Client: The target is a GNAT family acetyltransferase from Actinomycetes: MTSRAVGTTLVRMRIRPAEDKDIPAITALHNWAIRETVALFHDDPVDEADRRQWLDDRRRRGFPVLVADDGEFCGWASYGPFRPSPGYRHTVENSVYVHPDAHGKGVGSKLMTALIDAARADDSVHAVIATIEGDNIGSLRLHEKLGFREVGRLPEVGRKFDRWLDLAYLELIVD

The starting nanobody, numbered sequentially, is: DVQLQASGGGSVQAGGSLRLSCVASQNILDFFILGWYRQVPGSQRERVALIKFEVISYAGSVEGRFTISRDNAKNSIYLQMNNLKPEDSAVYYCRAVNSGSYWGQGTQVTVSS

Consultant: Every structure and change in binding here is computed, not measured.

Client: Does S57Y make the nanobody bind more strongly than the starting design, our parent?

Consultant: No, predicted binding weakens sharply. The binder's Ser57, in CDR2, hydrogen-bonds to Asp123 in a target loop. The variant has no reliable pose, but a tyrosine ring may be too bulky here.

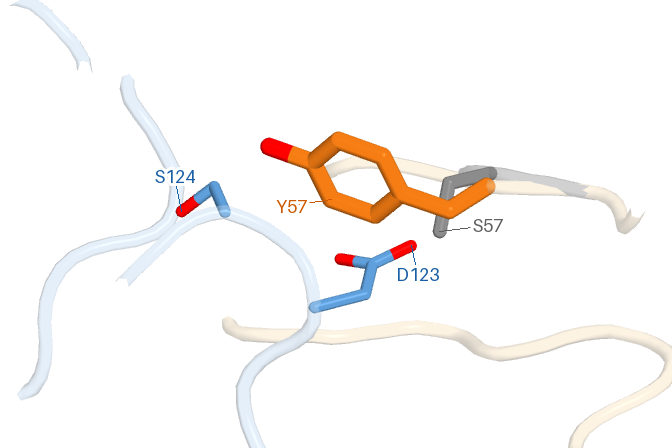
S57Y overlaid on the parent's pose near Asp123 and Ser124, with the old side chain gray, the new one orange and target residues blue. In every panel, a dashed line is a polar contact in that particular model; only those that persist from model to model count as bonds in the text.

Client: Tell me whether L50F raises binding.

Consultant: It doesn't; it lowers predicted binding greatly. Leu50, also in CDR2, rests against the target's Asp123. The variant cannot be placed with confidence, perhaps because a large, rigid ring crowds that loop.

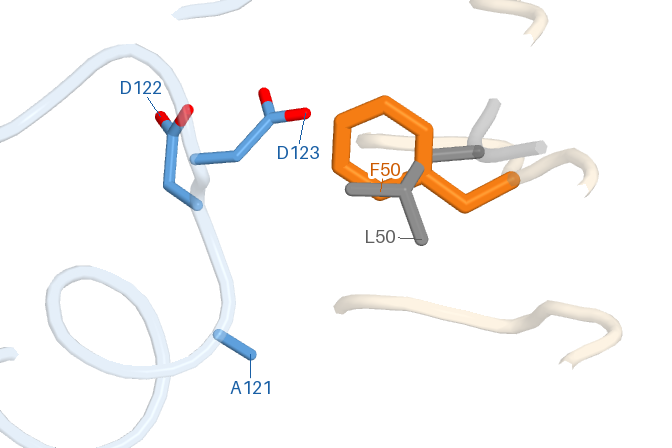
L50F beside target residues Ala121, Asp122 and Asp123.

Client: Would D30G, F32Q and S99Q together hurt how it sticks?

Consultant: Yes, they're predicted to hurt badly. In CDR1, Asp30 forms a salt bridge with the target's Arg14, while Phe32 lies against its Pro17, Leu66 and Ala118. Ser99, in CDR3, leans on the target's Ile15. No dependable pose emerges, and the three mutations cannot be judged separately.

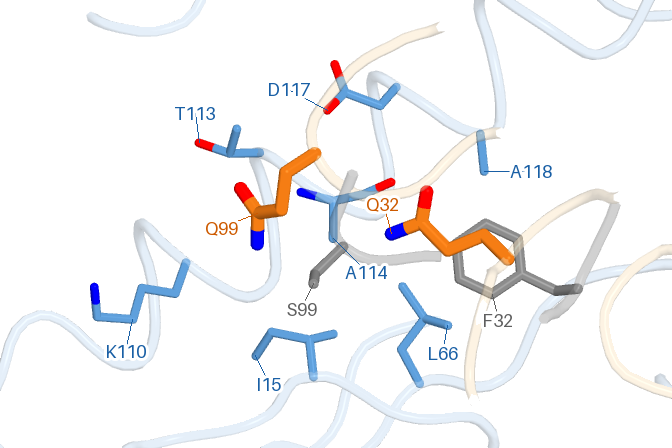
F32Q and S99Q with target residues including Ile15, Leu66 and Ala118.

Client: Your verdict on F32D: tighter, looser or the same?

Consultant: Much looser, by prediction, with no trustworthy pose. The parent's Phe32 covers a nonpolar patch where the target's strands meet a helix. Aspartate probably covers too little of it, and burying a charge there would be costly.

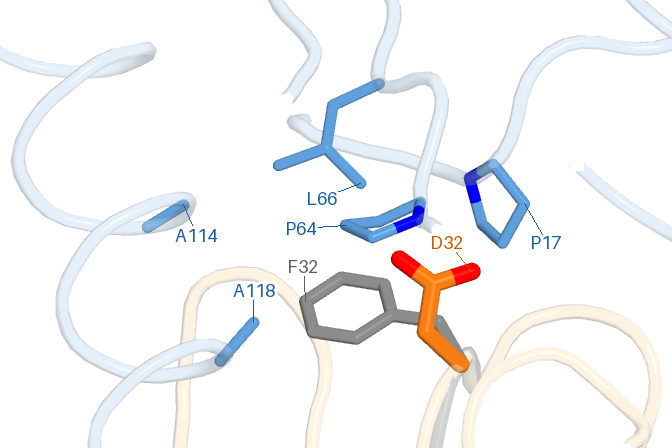
F32D laid onto the parent's pose near the target's Pro17, Leu66 and Ala118.

Client: Is it a worse binder after F32K, V97L and N98S?

Consultant: Yes, it is expected to bind far worse, and its placement is uncertain. In CDR3, Val97 only grazes the target's Asp117, Ala118 and Ala121, and Asn98 its Ile15 and Ala114. Replacing Phe32 with another charged residue is a plausible cause, though this variant doesn't isolate it.

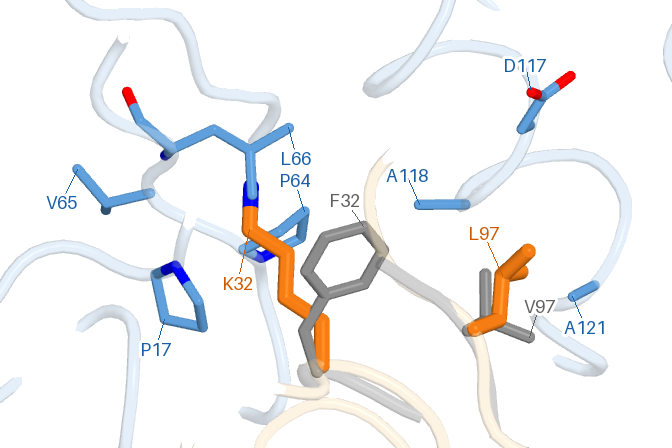
F32K and V97L on the parent's pose, with target residues including Pro17, Leu66 and Ala121.

Client: If E54K were the only difference from the parent, would binding stay the same?

Consultant: No, predicted binding would fall steeply. Glu54, in CDR2, sits against the target's Arg60, the middle of three consecutive helical arginines. There is no convincing pose to inspect, but that positive stretch likely suits an acid better than a lysine.

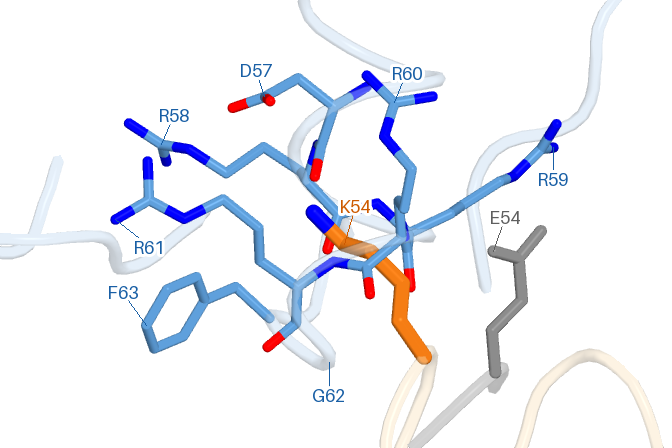
E54K overlaid on the parent's pose beside the target's Arg59, Arg60 and Arg61.

Client: Does F32L strengthen binding?

Consultant: No, modelled binding is much weaker, with no settled pose. Leucine keeps the binder's side chain hydrophobic, so greasiness alone seems insufficient. The target's Pro17, Leu66 and Ala118 probably need the broad, flat ring.

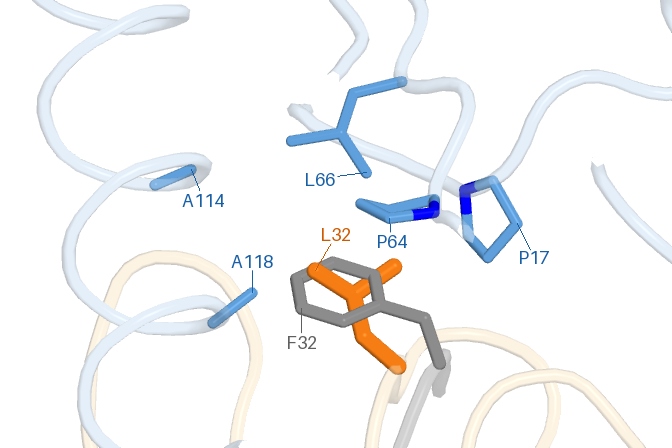
F32L near the target's Pro17, Leu66 and Ala118.

Client: Say whether K52H raises binding.

Consultant: It doesn't; the prediction drops a long way. Lys52, in CDR2, touches the target's Gly62 and Asp122 and forms salt bridges with Asp122 and Asp123. Histidine is shorter and mostly neutral, so it presumably cannot serve that acidic loop, though its own contacts are unresolved.

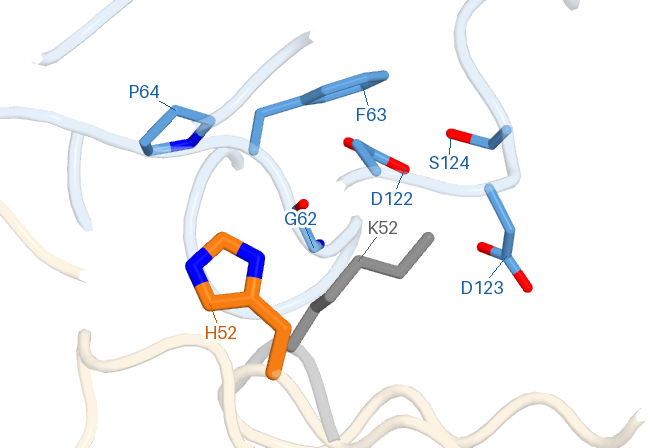
K52H laid onto the parent's pose near the target's Gly62, Asp122 and Asp123.

Client: Would L29M, D30E and I33T, all in CDR1, hurt?

Consultant: Yes, severely, the predictions say, and no firm pose remains. The parent's Leu29 just brushes the target's Pro17, Asp30 pairs with Arg14, and Ile33 nestles against Ala118, Ala121 and Asp122. A smaller, polar threonine may cover those alanines poorly, but any of the three could be responsible.

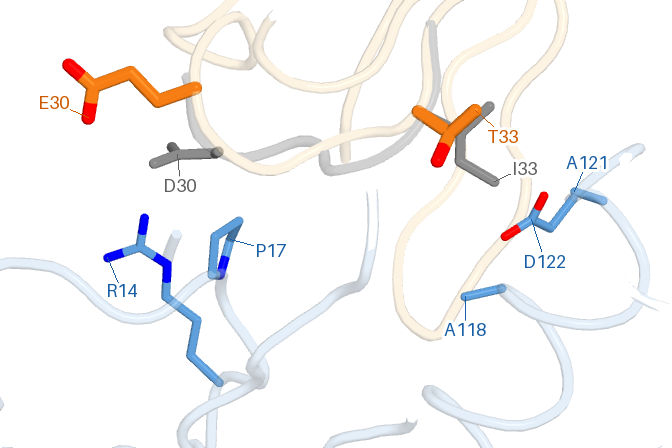
I33T and D30E on the parent's pose, with target residues including Arg14, Ala118 and Ala121.

Client: And E54G: tighter, looser or the same?

Consultant: Far looser in the prediction, without a credible pose. Glycine removes the side chain that meets the target's Arg60 and may make CDR2 floppier. Since lysine also fares poorly, the glutamate itself appears useful.

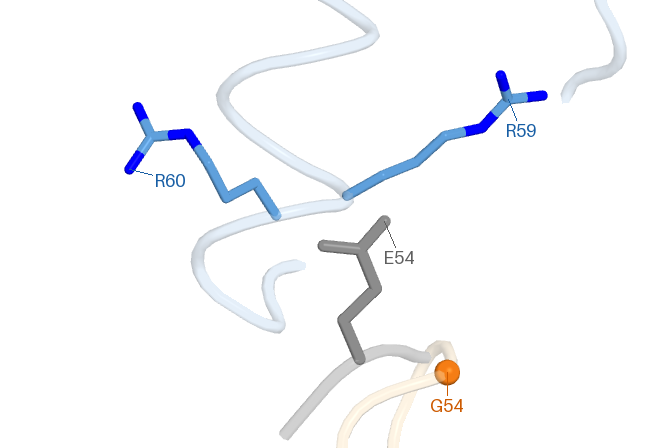
E54G beside the target's Arg59 and Arg60.

Client: Is it a worse binder after F53N?

Consultant: Yes, predicted binding is much worse. Phe53, in CDR2, lies against the target's Pro17 and Arg59. The variant's pose is unclear, but a small amide is unlikely to replace a ring's broad contact with both.

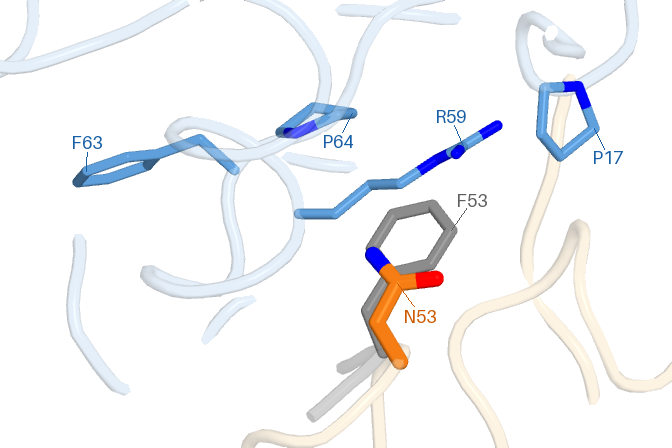
F53N overlaid on the parent's pose near the target's Pro17, Arg59, Phe63 and Pro64.

Client: With D30Q as the only difference, would binding stay the same?

Consultant: No, it is predicted to increase, so this becomes the parent. The salt bridge to the target's Arg14 disappears, and Gln30 only skims Pro17. Elsewhere, the binder's Val97 settles onto the target's Ala121, while Lys52 loses its packing against Asp122. The salt bridge seems dispensable, although these shifts don't clearly explain the gain.

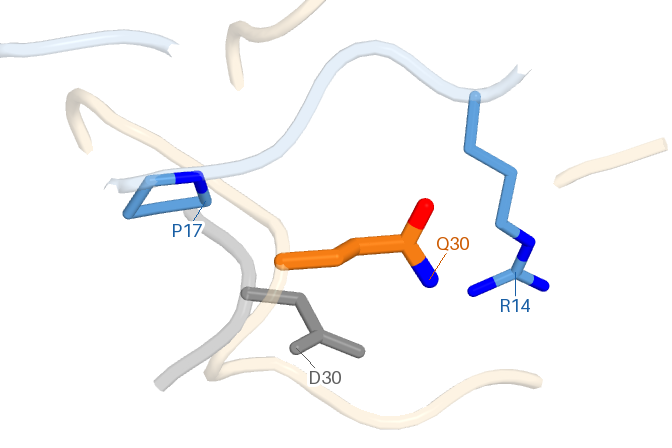
D30Q with the target's Arg14 and Pro17.

Client: Do F53R, V55E and S99Y give stronger binding than this parent?

Consultant: No, computed binding weakens greatly, and the pose is unreliable. The parent's Phe53 contacts the target's Pro17, Arg59, Phe63 and Pro64. Val55, in CDR2, meets Arg61 and Gly62, and Ser99 lightly touches Ile15, Ala114 and Asp117. Trading the ring for a positive charge near Arg59 could be costly, but the effects are inseparable.

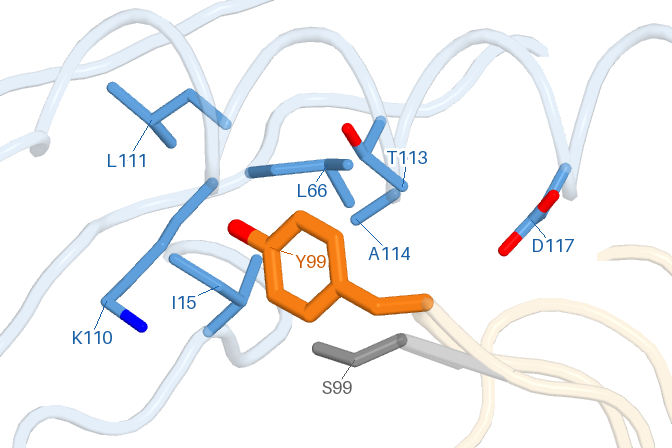
S99Y laid onto the parent's pose near the target's Ile15, Ala114 and Asp117.

Client: Tell me whether L29I, F53Y and G100L raise binding.

Consultant: They don't; they lower it greatly in the prediction. Ile29 grazes the target's Pro17 as leucine does. Tyr53 keeps the ring's contacts and adds a hydrogen bond to the target's Val65 backbone. In CDR3, Gly100's faint contact with Asp117 gives way to a leucine with no steady partner. These contacts don't explain so large a loss, and an extra hydrogen bond guarantees nothing.

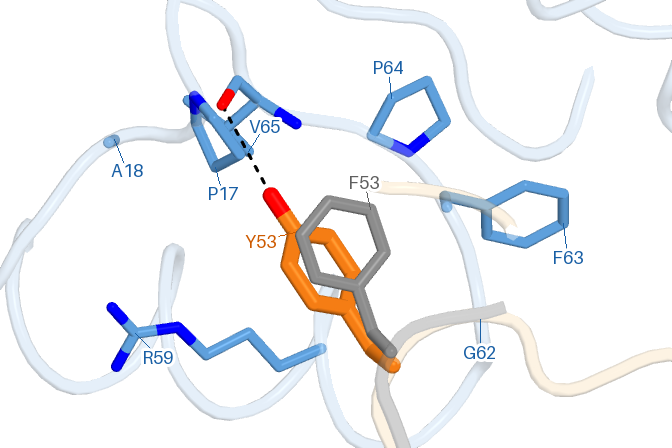
F53Y with target residues including Pro17, Arg59, Pro64 and Val65.

Client: Would V55K and S99N hurt?

Consultant: No, they're predicted to help, and both carry forward. Lys55 lies against the target's Arg61 and Gly62 as valine does, presumably using its hydrocarbon stem. Asn99 makes only light contact, with Thr113, Ala114 and Asp117. Two hydrogen bonds appear nearby: the binder's Glu54 backbone to the target's Arg59 backbone, and the Gly100 backbone to Asp117. Better seating of both loops may explain the gain, but neither mutation can take sole credit.

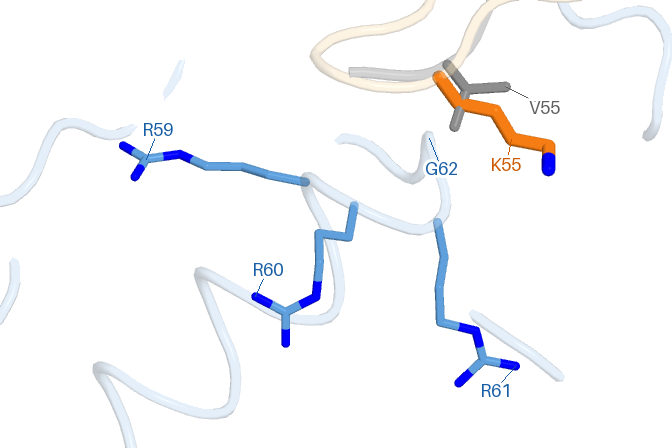
V55K beside the target's Arg59, Arg60, Arg61 and Gly62.

Client: Your verdict on F31I, S57D and N99A?

Consultant: Tighter, as modelled, so all three are kept. Ile31, in CDR1, brushes the target's Pro17 as phenylalanine does, and Ala99 lightly meets Ile15, Ala114 and Asp117. Asp57 gives up serine's hydrogen bond to the target's Asp123 and sits near the like-charged Asp122.

Meanwhile, the binder's Gln30 gains a hydrogen bond to Arg14, Lys52 packs against Asp122 again, and Phe53 reaches Gly62. Ile33 loses contact with Asp122, Leu50 with Asp123, and Lys52 its salt bridge to Asp123. This mixed exchange doesn't reveal which mutation helps.

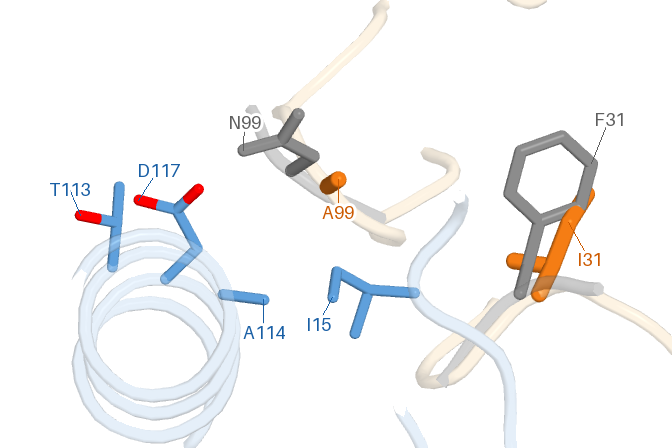
N99A and F31I, shown with the target's Ile15, Thr113, Ala114 and Asp117.

Client: Which design is best overall?

Consultant: That last variant, carrying D30Q, F31I, V55K, S57D and S99A relative to the start. It is predicted to bind far better than the starting design, with a confidently modelled interface: DVQLQASGGGSVQAGGSLRLSCVASQNILQIFILGWYRQVPGSQRERVALIKFEKIDYAGSVEGRFTISRDNAKNSIYLQMNNLKPEDSAVYYCRAVNAGSYWGQGTQVTVSS

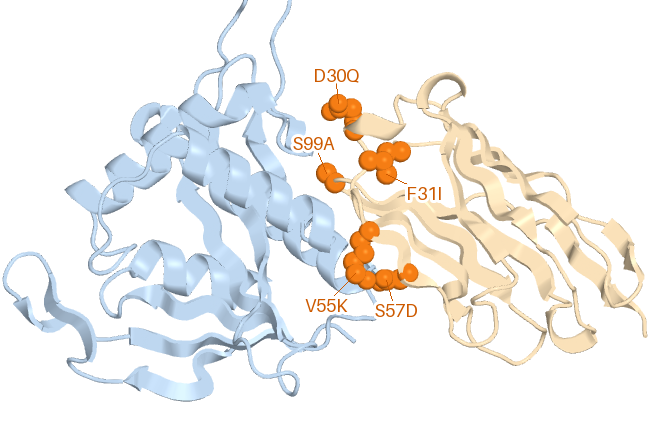
The final complex, with the target pale blue, the binder pale orange and side chains that differ from the start as orange spheres.

Client: What does this target want from a binder?

Consultant: The predictions favor two aromatic anchors: Phe32 on the target's patch around Pro17 and Leu66, and Phe53 against Pro17, Arg59 and the Gly62 to Pro64 loop. They favor a long positive side chain, Lys52, at the target's Asp122, and an acidic Glu54 beside Arg60. In the final model, the framework's Arg47 also forms a salt bridge with Asp123, while Ile33, Arg95, Val97 and the Gly100 backbone engage the target helix around Asp117 to Ala121.

At the edges, neutral Gln30 is preferred to aspartate, while Ile31, Lys55, Asp57 and Ala99 are supported only in combination. The predictions argue against small or charged replacements for the anchors, even leucine at 32, as well as histidine at 52, lysine or glycine at 54, and bulky rings at 50 or 57 beside the target's acidic loop.